Antibody variants against the toxin HicA

The target is the bacterial toxin HicA: MPSVAKILAQMRANPSNIRYEDLAKVCEHNFGPPRTSGGSHAVFKTPWPGDPRVNIQNDHGKAKPYQVRQVLAAIEKKEAAQ

The starting antibody Fv, with its heavy chain (HC) and light chain (LC) each numbered sequentially, is: VH: QVQLQESGPGLVKPSETLSLTCTVSGFSVNDYAVHWVRQAPGKGLEWLGVISARGKTYYNTPFTSRLTISVDTSKNQFSLKLSSVTAADTAVYYCARLSKISFAHWGQGTLVTVSS VL: EIVLTQSPDFQSVTPKEKVTITCRASQSIYTNLHWYQQKPDQSPKLLIKHATELQSGIPSRFSGSGSGTDFTLTINSLEAEDAATYYCQQWNSASITFGQGTKLEIK

Computed backbone of the complex, before any changes:
């Protein structure tokens, strides 16, 4: 599996071509283990109340592009909030 | 206790680079993000950008081509540079640190006037 | 970009009155809305965080409410020292924005 740094670069370059497994790895690295996980989705806790939440869905092995963008925004907010 | 203090020249000529420092105490520059906010005279507050504890910068869209935020860990200082200034950049400039996701710690602000 | 629109821009108020200031977001920001007070020649002061949480040291006459797009700051019994400009601020996603401000004067 690529490093979190490499996956983040790929997410910024092309949010439409991100593997679900890679997105899940990035989310777990940044937000810890998922609070809820099914075969097709995972929900992660954020350090702020409410949204943006980090919910990701497996779309035939791929991540949904809008969720990739939401995860990027959540990571940026978390990093800037410290 | 947490303190932030802005400093820099009060006057900058048009087309030149505005350069400010934010000197902090009561926390390590490596542990907290610092944000820059400005306020034109008689106007509202405008967020400029942030440098994270890990040194990553995020800029408000209108400023992405002109703004550089940096940190000097040896001096416990943050810096802001804004290039190609015009009269529209005349403002009081604040540095601020969050408490959670809200700005609880602000410097006193420093006025920068852009004028010939 | 998320735009915050405050209302009113200016209000002249009598001490001991209840004052209500509104902030409307151009899209849902859930409860990611904070309120600041700014007196002349001073830096902003945090009053309310996360729409409803009173910041430590702020008098209980201040309160906040709302979620989604419509938010309210209330001063239940105005004091003379509350003459100031009030700003709402959002941080729902990547960027931070402030409302244009509401100036309260005592009359």
């Amino acid at each position: 599996m690529p490093s979190v740094a490499k996956i983040l670069a790929q997410m910024r370059a092309n949010p439409s071509n991100i593997r679900y497994e890679d997105l899940a790895k990035v989310c777990e690295h940044n937000f810890g283990p998922p609070r809820t996980s099914g075969g097709s989705h995972a929900v992660f806790k954020t350090p702020w109340p409410g949204d943006p939440r980090v919910n990701i869905q497996n779309d035939h092995g791929k991540a949904k592009p809008y969720q990739v963008r939401q995860v990027l925004a959540a990571i940026e907010k978390k990093e800037a909030a410290q | 206790q947490v303190q932030l203090q802005e400093s820099g020249p009060g006057l900058v000529k048009p087309s030149e680079t505005l350069s400010l420092t934010c000197t902090v105490s009561g926390f390590s520059v490596n542990d907290y993000a610092v944000h820059w906010v400005r306020q034109a005279p008689g106007k509202g507050l405008e967020w400029l950008g942030v440098i994270s504890a890990r040194g990553k910068t995020y800029y408000n869209t209108p400023f992405t081509s002109r703004l550089t935020i940096s940190v000097d860990t040896s001096k416990n200082q943050f810096s802001l540079k804004l290039s190609s200034v015009t009269a529209a950049d005349t403002a009081v400039y604040y540095c601020a640190r969050l408490s959670k996701i809200s700005f609880a710690h602000w410097g006193q602000g420093t006025l920068v006037t852009v004028s010939s | 970009e998320i735009v915050l629109t405050q209302s009113p821009d200016f209000q002249s108020v009598t001490p001991k009155e209840k004052v209500t200031i509104t902030c409307r977001a151009s899209q849902s920001i859930y409860t990611n809305l904070h309120w600041y007070q700014q007196k002349p020649d001073q830096s902003p002061k945090l009053l309310i965080k996360h729409a409803t949480e009173l910041q430590s040291g702020i008098p209980s006459r201040f309160s906040g409410s709302g979620s989604g797009t419509d938010f309210t700051l209330t001063i239940n019994s105005l004091e003379a020292e509350d003459a100031a400009t009030y700003y709402c601020q959002q941080w729902n996603s990547a960027s931070i924005t402030f409302g244009q401000g509401t100036k309260l004067e005592i009359k």

Every structure and outcome here reflects a computer prediction of the interface, not a laboratory measurement.

The HC Leu98Pro variant is predicted to bind better than the start, and becomes the current lead. Both side chains rest against target Ala81, which HC Ile101 now also reaches, while HC Ser52 loses a hydrogen bond and HC Lys56 its packing with target Glu79. Proline's rigid ring may help by shaping the CDR-H3 loop.

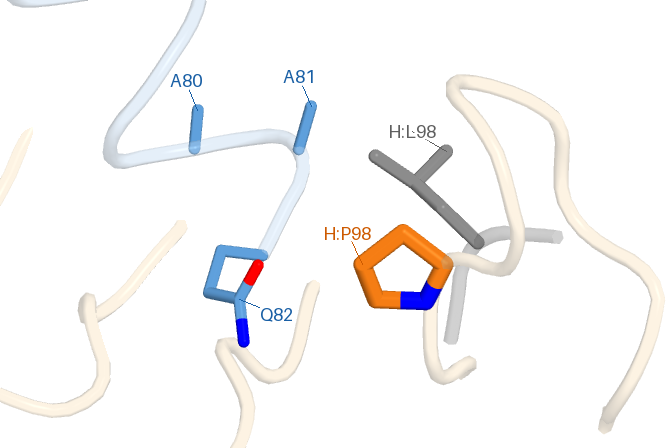
HC Leu98Pro is shown with target Ala80, Ala81 and Gln82, the old side chain in gray, the new in orange and the target in blue. Dashes in these pictures mark polar contacts in a single prediction; the text follows the consensus of the predictions, so the two can differ.

With HC Lys100Phe in place, the target is expected to be engaged better than by the current lead. Lysine has no steady partner at this CDR-H3 position, whereas phenylalanine lies against target Pro47, Trp48 and Ala81. Nearby contacts also shift, including a new hydrogen bond from LC Asn92 to target Asp51. The ring probably suits this nonpolar patch, and it is carried forward.

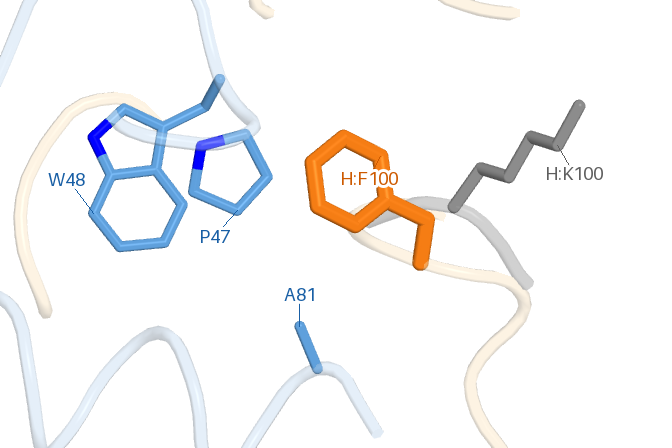
HC Lys100Phe is shown with target Pro47, Trp48 and Ala81.

HC Asp31Asn leaves predicted affinity about unchanged. Either residue in this CDR-H1 position only grazes target Gln82, so the charge seems to matter little. The current lead keeps aspartate.

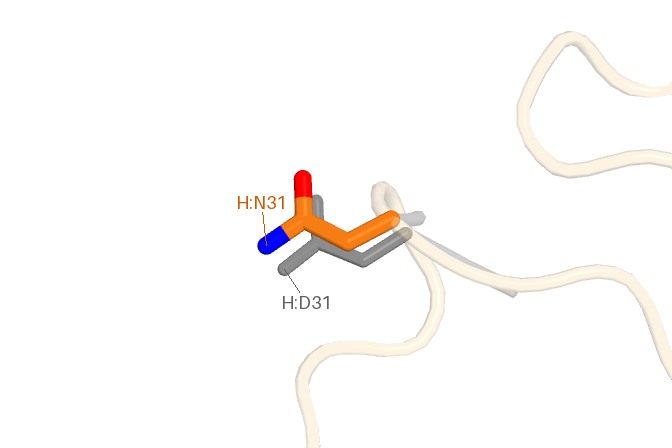
HC Asp31Asn is shown, with no target residue near enough to draw.

For HC Phe100Leu, computed binding is down. Leucine still touches target Pro47 and makes a backbone hydrogen bond with target Ala81, but gives up the packing against target Trp48 and Ala81. The bond from LC Asn92 to target Asp51 also goes. Being nonpolar is apparently not enough without the ring's breadth.

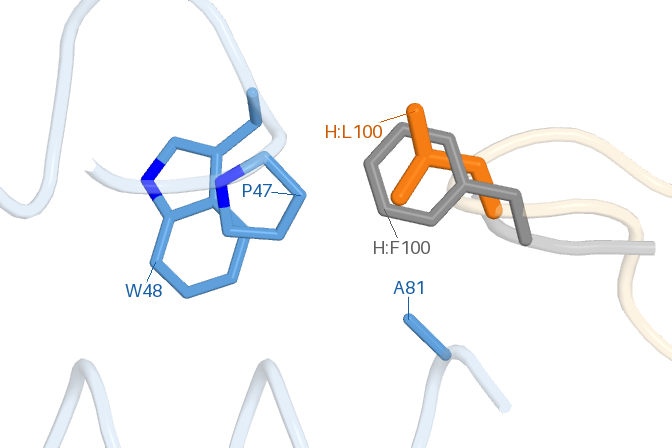
HC Phe100Leu is shown with target Pro47, Trp48 and Ala81.

LC Asn32Asp is likely a large setback. In CDR-L1, asparagine rests on target Pro49 and hydrogen-bonds to its backbone. Aspartate instead forms a salt bridge with target Lys77, and LC Asn92 loses its bond to target Asp51. Aspartate lacks the amide's hydrogen-bond donor, and the new charge pair seems a poor substitute.

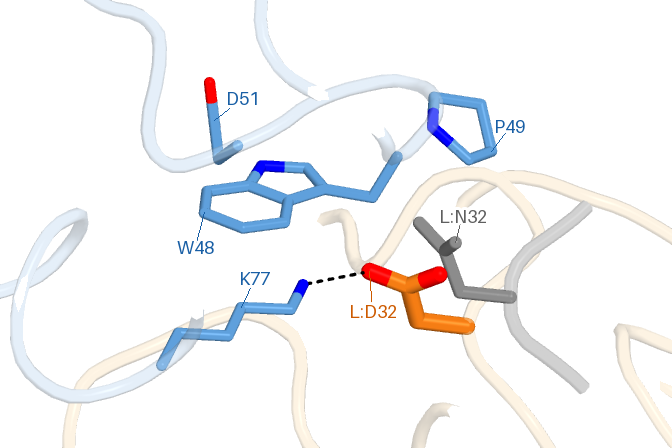
LC Asn32Asp is shown with target Trp48, Pro49, Asp51 and Lys77.

The HC Ala33Asn variant is predicted to bind far worse. This CDR-H1 alanine sits against target Ala80. Asparagine trades that fit for hydrogen bonds to the backbone of target Glu79, Ala80 and Gln82, while HC Tyr32 leaves target Gln82 and LC Asn92 loses its bond to target Asp51. Extra hydrogen bonds may not repay the cost of fitting a larger, polar group into a tight space.

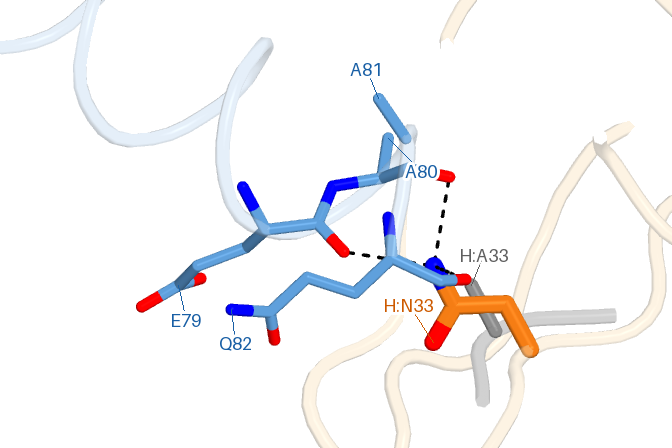
HC Ala33Asn is shown with target Glu79, Ala80, Ala81 and Gln82.

With HC Pro98Glu in place, modelled binding is far weaker than for the current lead. Proline touches target Ala81, but the glutamate design cannot be placed reliably on the target, so there are no new contacts to interpret. Burying a charge beside alanine is one plausible cost, and losing proline's rigidity another.

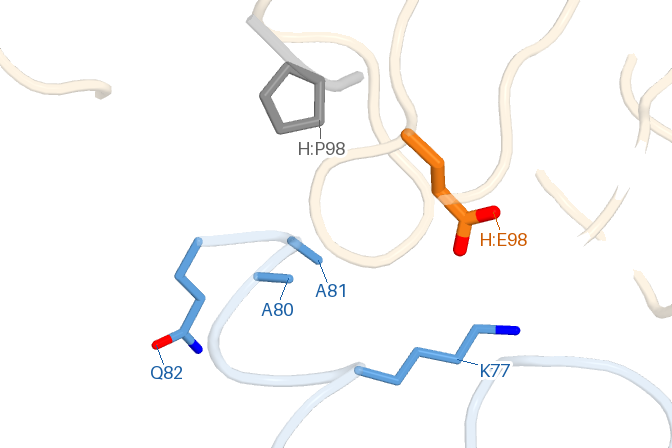
HC Pro98Glu is shown with target Lys77, Ala80, Ala81 and Gln82.

LC Asn32Trp lowers predicted affinity. Tryptophan covers target Trp48 and Pro49 and bonds to the backbone of target Asp51, but asparagine's bond to the target Pro49 backbone is gone. Among other shifts, HC Phe100 exchanges target Ala81 for Pro49, and HC Tyr58 loses its bond to target Glu79. The bulky ring seems to gain contacts by unsettling its neighbors.

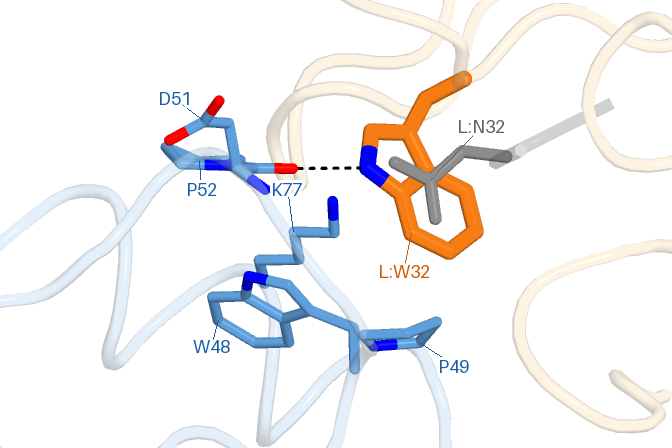
LC Asn32Trp is shown with target Trp48, Pro49, Asp51, Pro52 and Lys77.

For HC Pro98Leu, computed binding is sharply down. Restoring the starting residue yields no dependable model of the complex to compare with proline's contact at target Ala81. Since both a nonpolar and a charged replacement fare badly, proline's effect on loop shape is probably what matters.

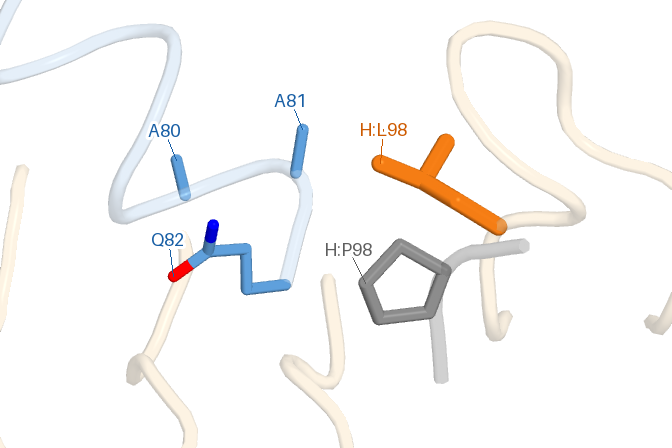
HC Pro98Leu is shown with target Ala80, Ala81 and Gln82.

LC Tyr30Leu is likely a setback. This CDR-L1 tyrosine lies against target Gly50 and hydrogen-bonds to target Arg53. Leucine touches only target Pro49, and the bond from LC Asn92 to target Asp51 disappears. The site appears to reward tyrosine's reach and polar tip.

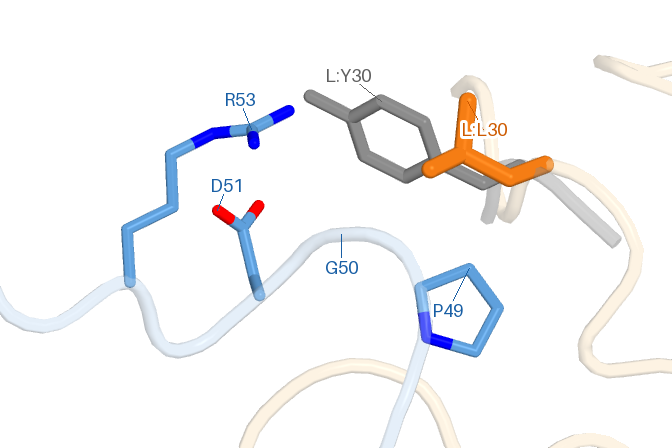
LC Tyr30Leu is shown with target Pro49, Gly50, Asp51 and Arg53.

The LC Asn32Phe variant is expected to bind far worse. Phenylalanine meets target Trp48, Asp51 and Pro52, but its ring cannot replace the hydrogen bond to target Pro49. LC Tyr30 also shifts off target Gly50 and Arg53, and HC Phe100 loses its packing with target Ala81. Aspartate, tryptophan and phenylalanine all forfeit the same backbone bond, which suggests that the small amide fits best.

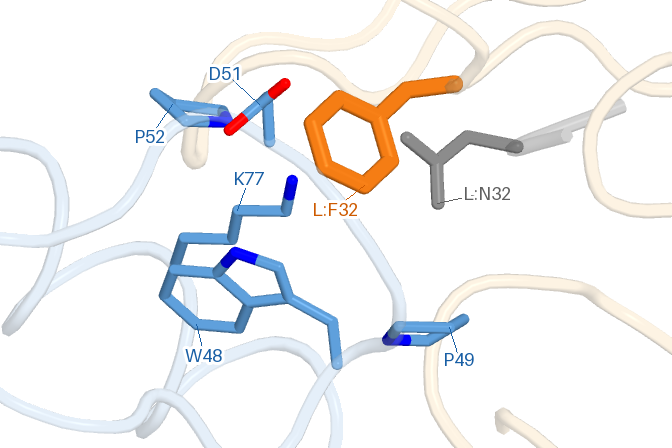
LC Asn32Phe is shown with target Trp48, Pro49, Asp51, Pro52 and Lys77.

With LC Asn92Lys in place, the target is predicted to be held far less well than by the current lead. In CDR-L3, lysine keeps the backbone hydrogen bond to target Lys77, but merely leans on target Asp51, where asparagine makes a hydrogen bond. LC Tyr30 and LC Asn32 each lose a contact too. No salt bridge appears despite the opposite charges, perhaps because lysine is too long.

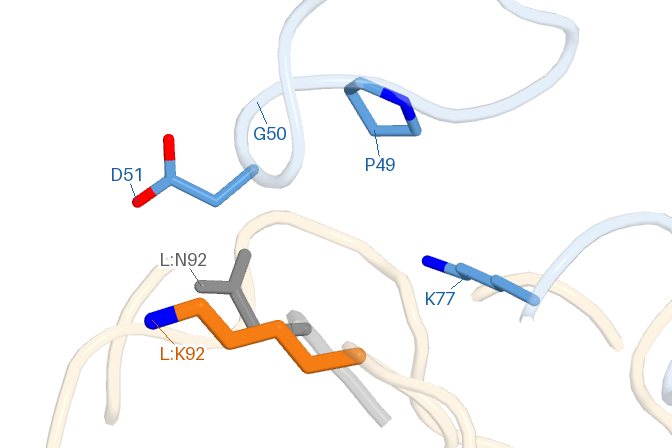
LC Asn92Lys is shown with target Pro49, Gly50, Asp51 and Lys77.

HC Ser52Arg greatly lowers modelled affinity. This CDR-H2 serine sits against target Glu79. Arginine touches target Glu79 and Ala80 without forming a salt bridge, while HC His35 loses its packing with target Ala80 and HC Tyr58 loses both target Glu76 and Glu79. Crowding is the likely cause.

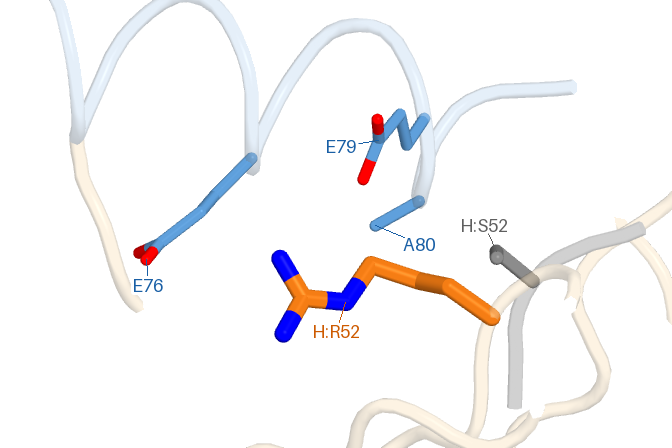
HC Ser52Arg is shown with target Glu76, Glu79 and Ala80.

For HC Lys56Arg, computed binding is up, and this design becomes the current lead. Both residues put a positive charge from CDR-H2 near target Arg12, but arginine also makes close contact with it. The flat ends of two arginines can stack despite their like charges, which may explain the gain.

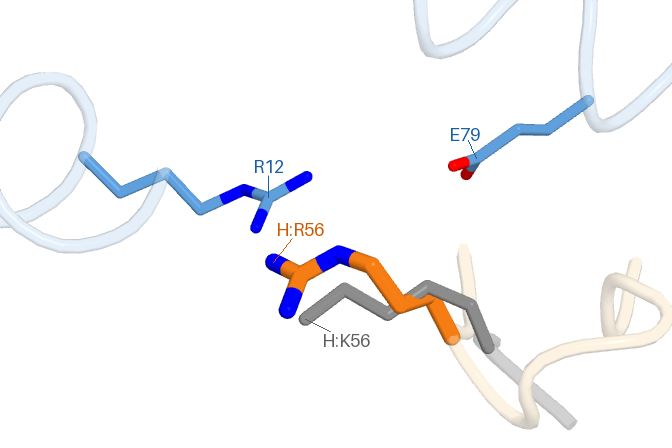
HC Lys56Arg is shown with target Arg12 and Glu79.

LC Asn92Ser is likely a step backward. In the current lead, asparagine hydrogen-bonds to both the backbone and side chain of target Asp51. Serine makes only a backbone bond to target Lys77. It is probably too short, so together with lysine it points to a need for the amide's particular geometry.

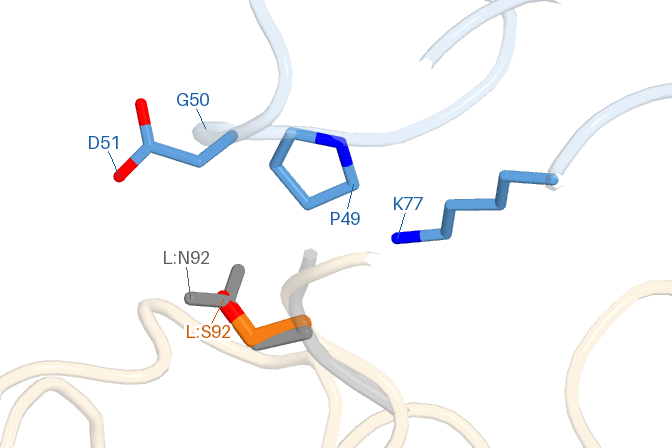
LC Asn92Ser is shown with target Pro49, Gly50, Asp51 and Lys77.

The HC Tyr58Phe variant is predicted to bind about equally. This CDR-H2 ring stays against target Glu76 but loses its hydrogen bond to target Glu79, suggesting that the hydroxyl adds little. The current lead keeps tyrosine.

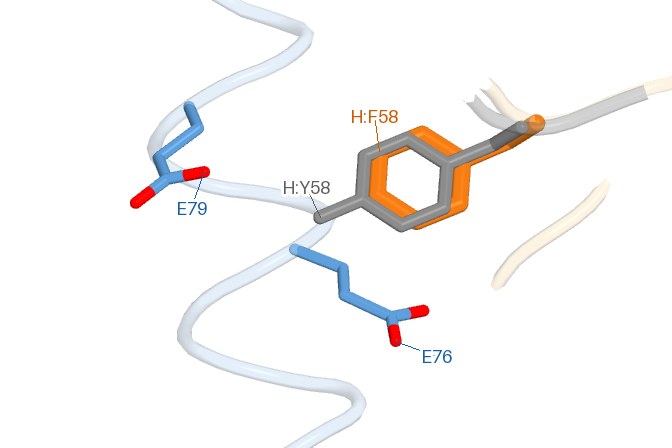
HC Tyr58Phe is shown with target Glu76 and Glu79.

The best design overall carries HC Leu98Pro, HC Lys100Phe and HC Lys56Arg, and is predicted to bind far better than the start: VH: QVQLQESGPGLVKPSETLSLTCTVSGFSVNDYAVHWVRQAPGKGLEWLGVISARGRTYYNTPFTSRLTISVDTSKNQFSLKLSSVTAADTAVYYCARPSFISFAHWGQGTLVTVSS VL: EIVLTQSPDFQSVTPKEKVTITCRASQSIYTNLHWYQQKPDQSPKLLIKHATELQSGIPSRFSGSGSGTDFTLTINSLEAEDAATYYCQQWNSASITFGQGTKLEIK

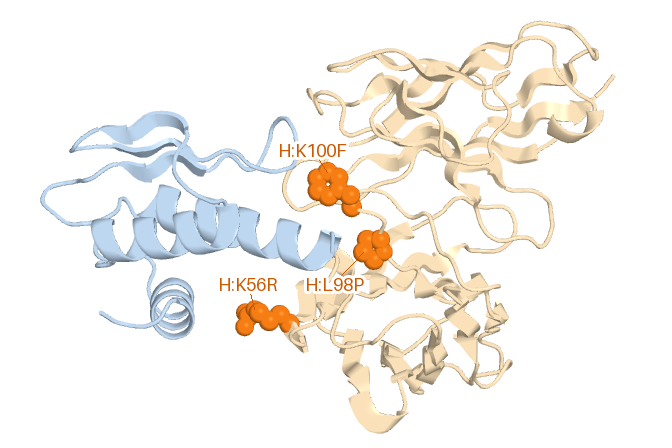
The final complex is shown with the target in pale blue, the binder in pale orange and the side chains that differ from the start as orange spheres.

The predictions favor a binder that grips two parts of HicA, the stretch from Glu76 to Gln82 and the loop from Pro47 to Arg53. Along the first, they favor proline at HC 98, small residues at HC 33 and HC 52, and an aromatic ring at HC 58, with or without its hydroxyl. HC His35, HC Val50 and LC Trp91 also surround target Ala80, though no replacement tests them. Phenylalanine at HC 100 spans both parts, and arginine is preferred to lysine at HC 56, beside target Arg12.

Along the target loop, the predictions favor precise hydrogen bonds from tyrosine at LC 30 and asparagines at LC 32 and LC 92. They disfavor bulk that displaces neighbors, and charges added at the expense of a close fit, even when the target offers an opposite charge nearby.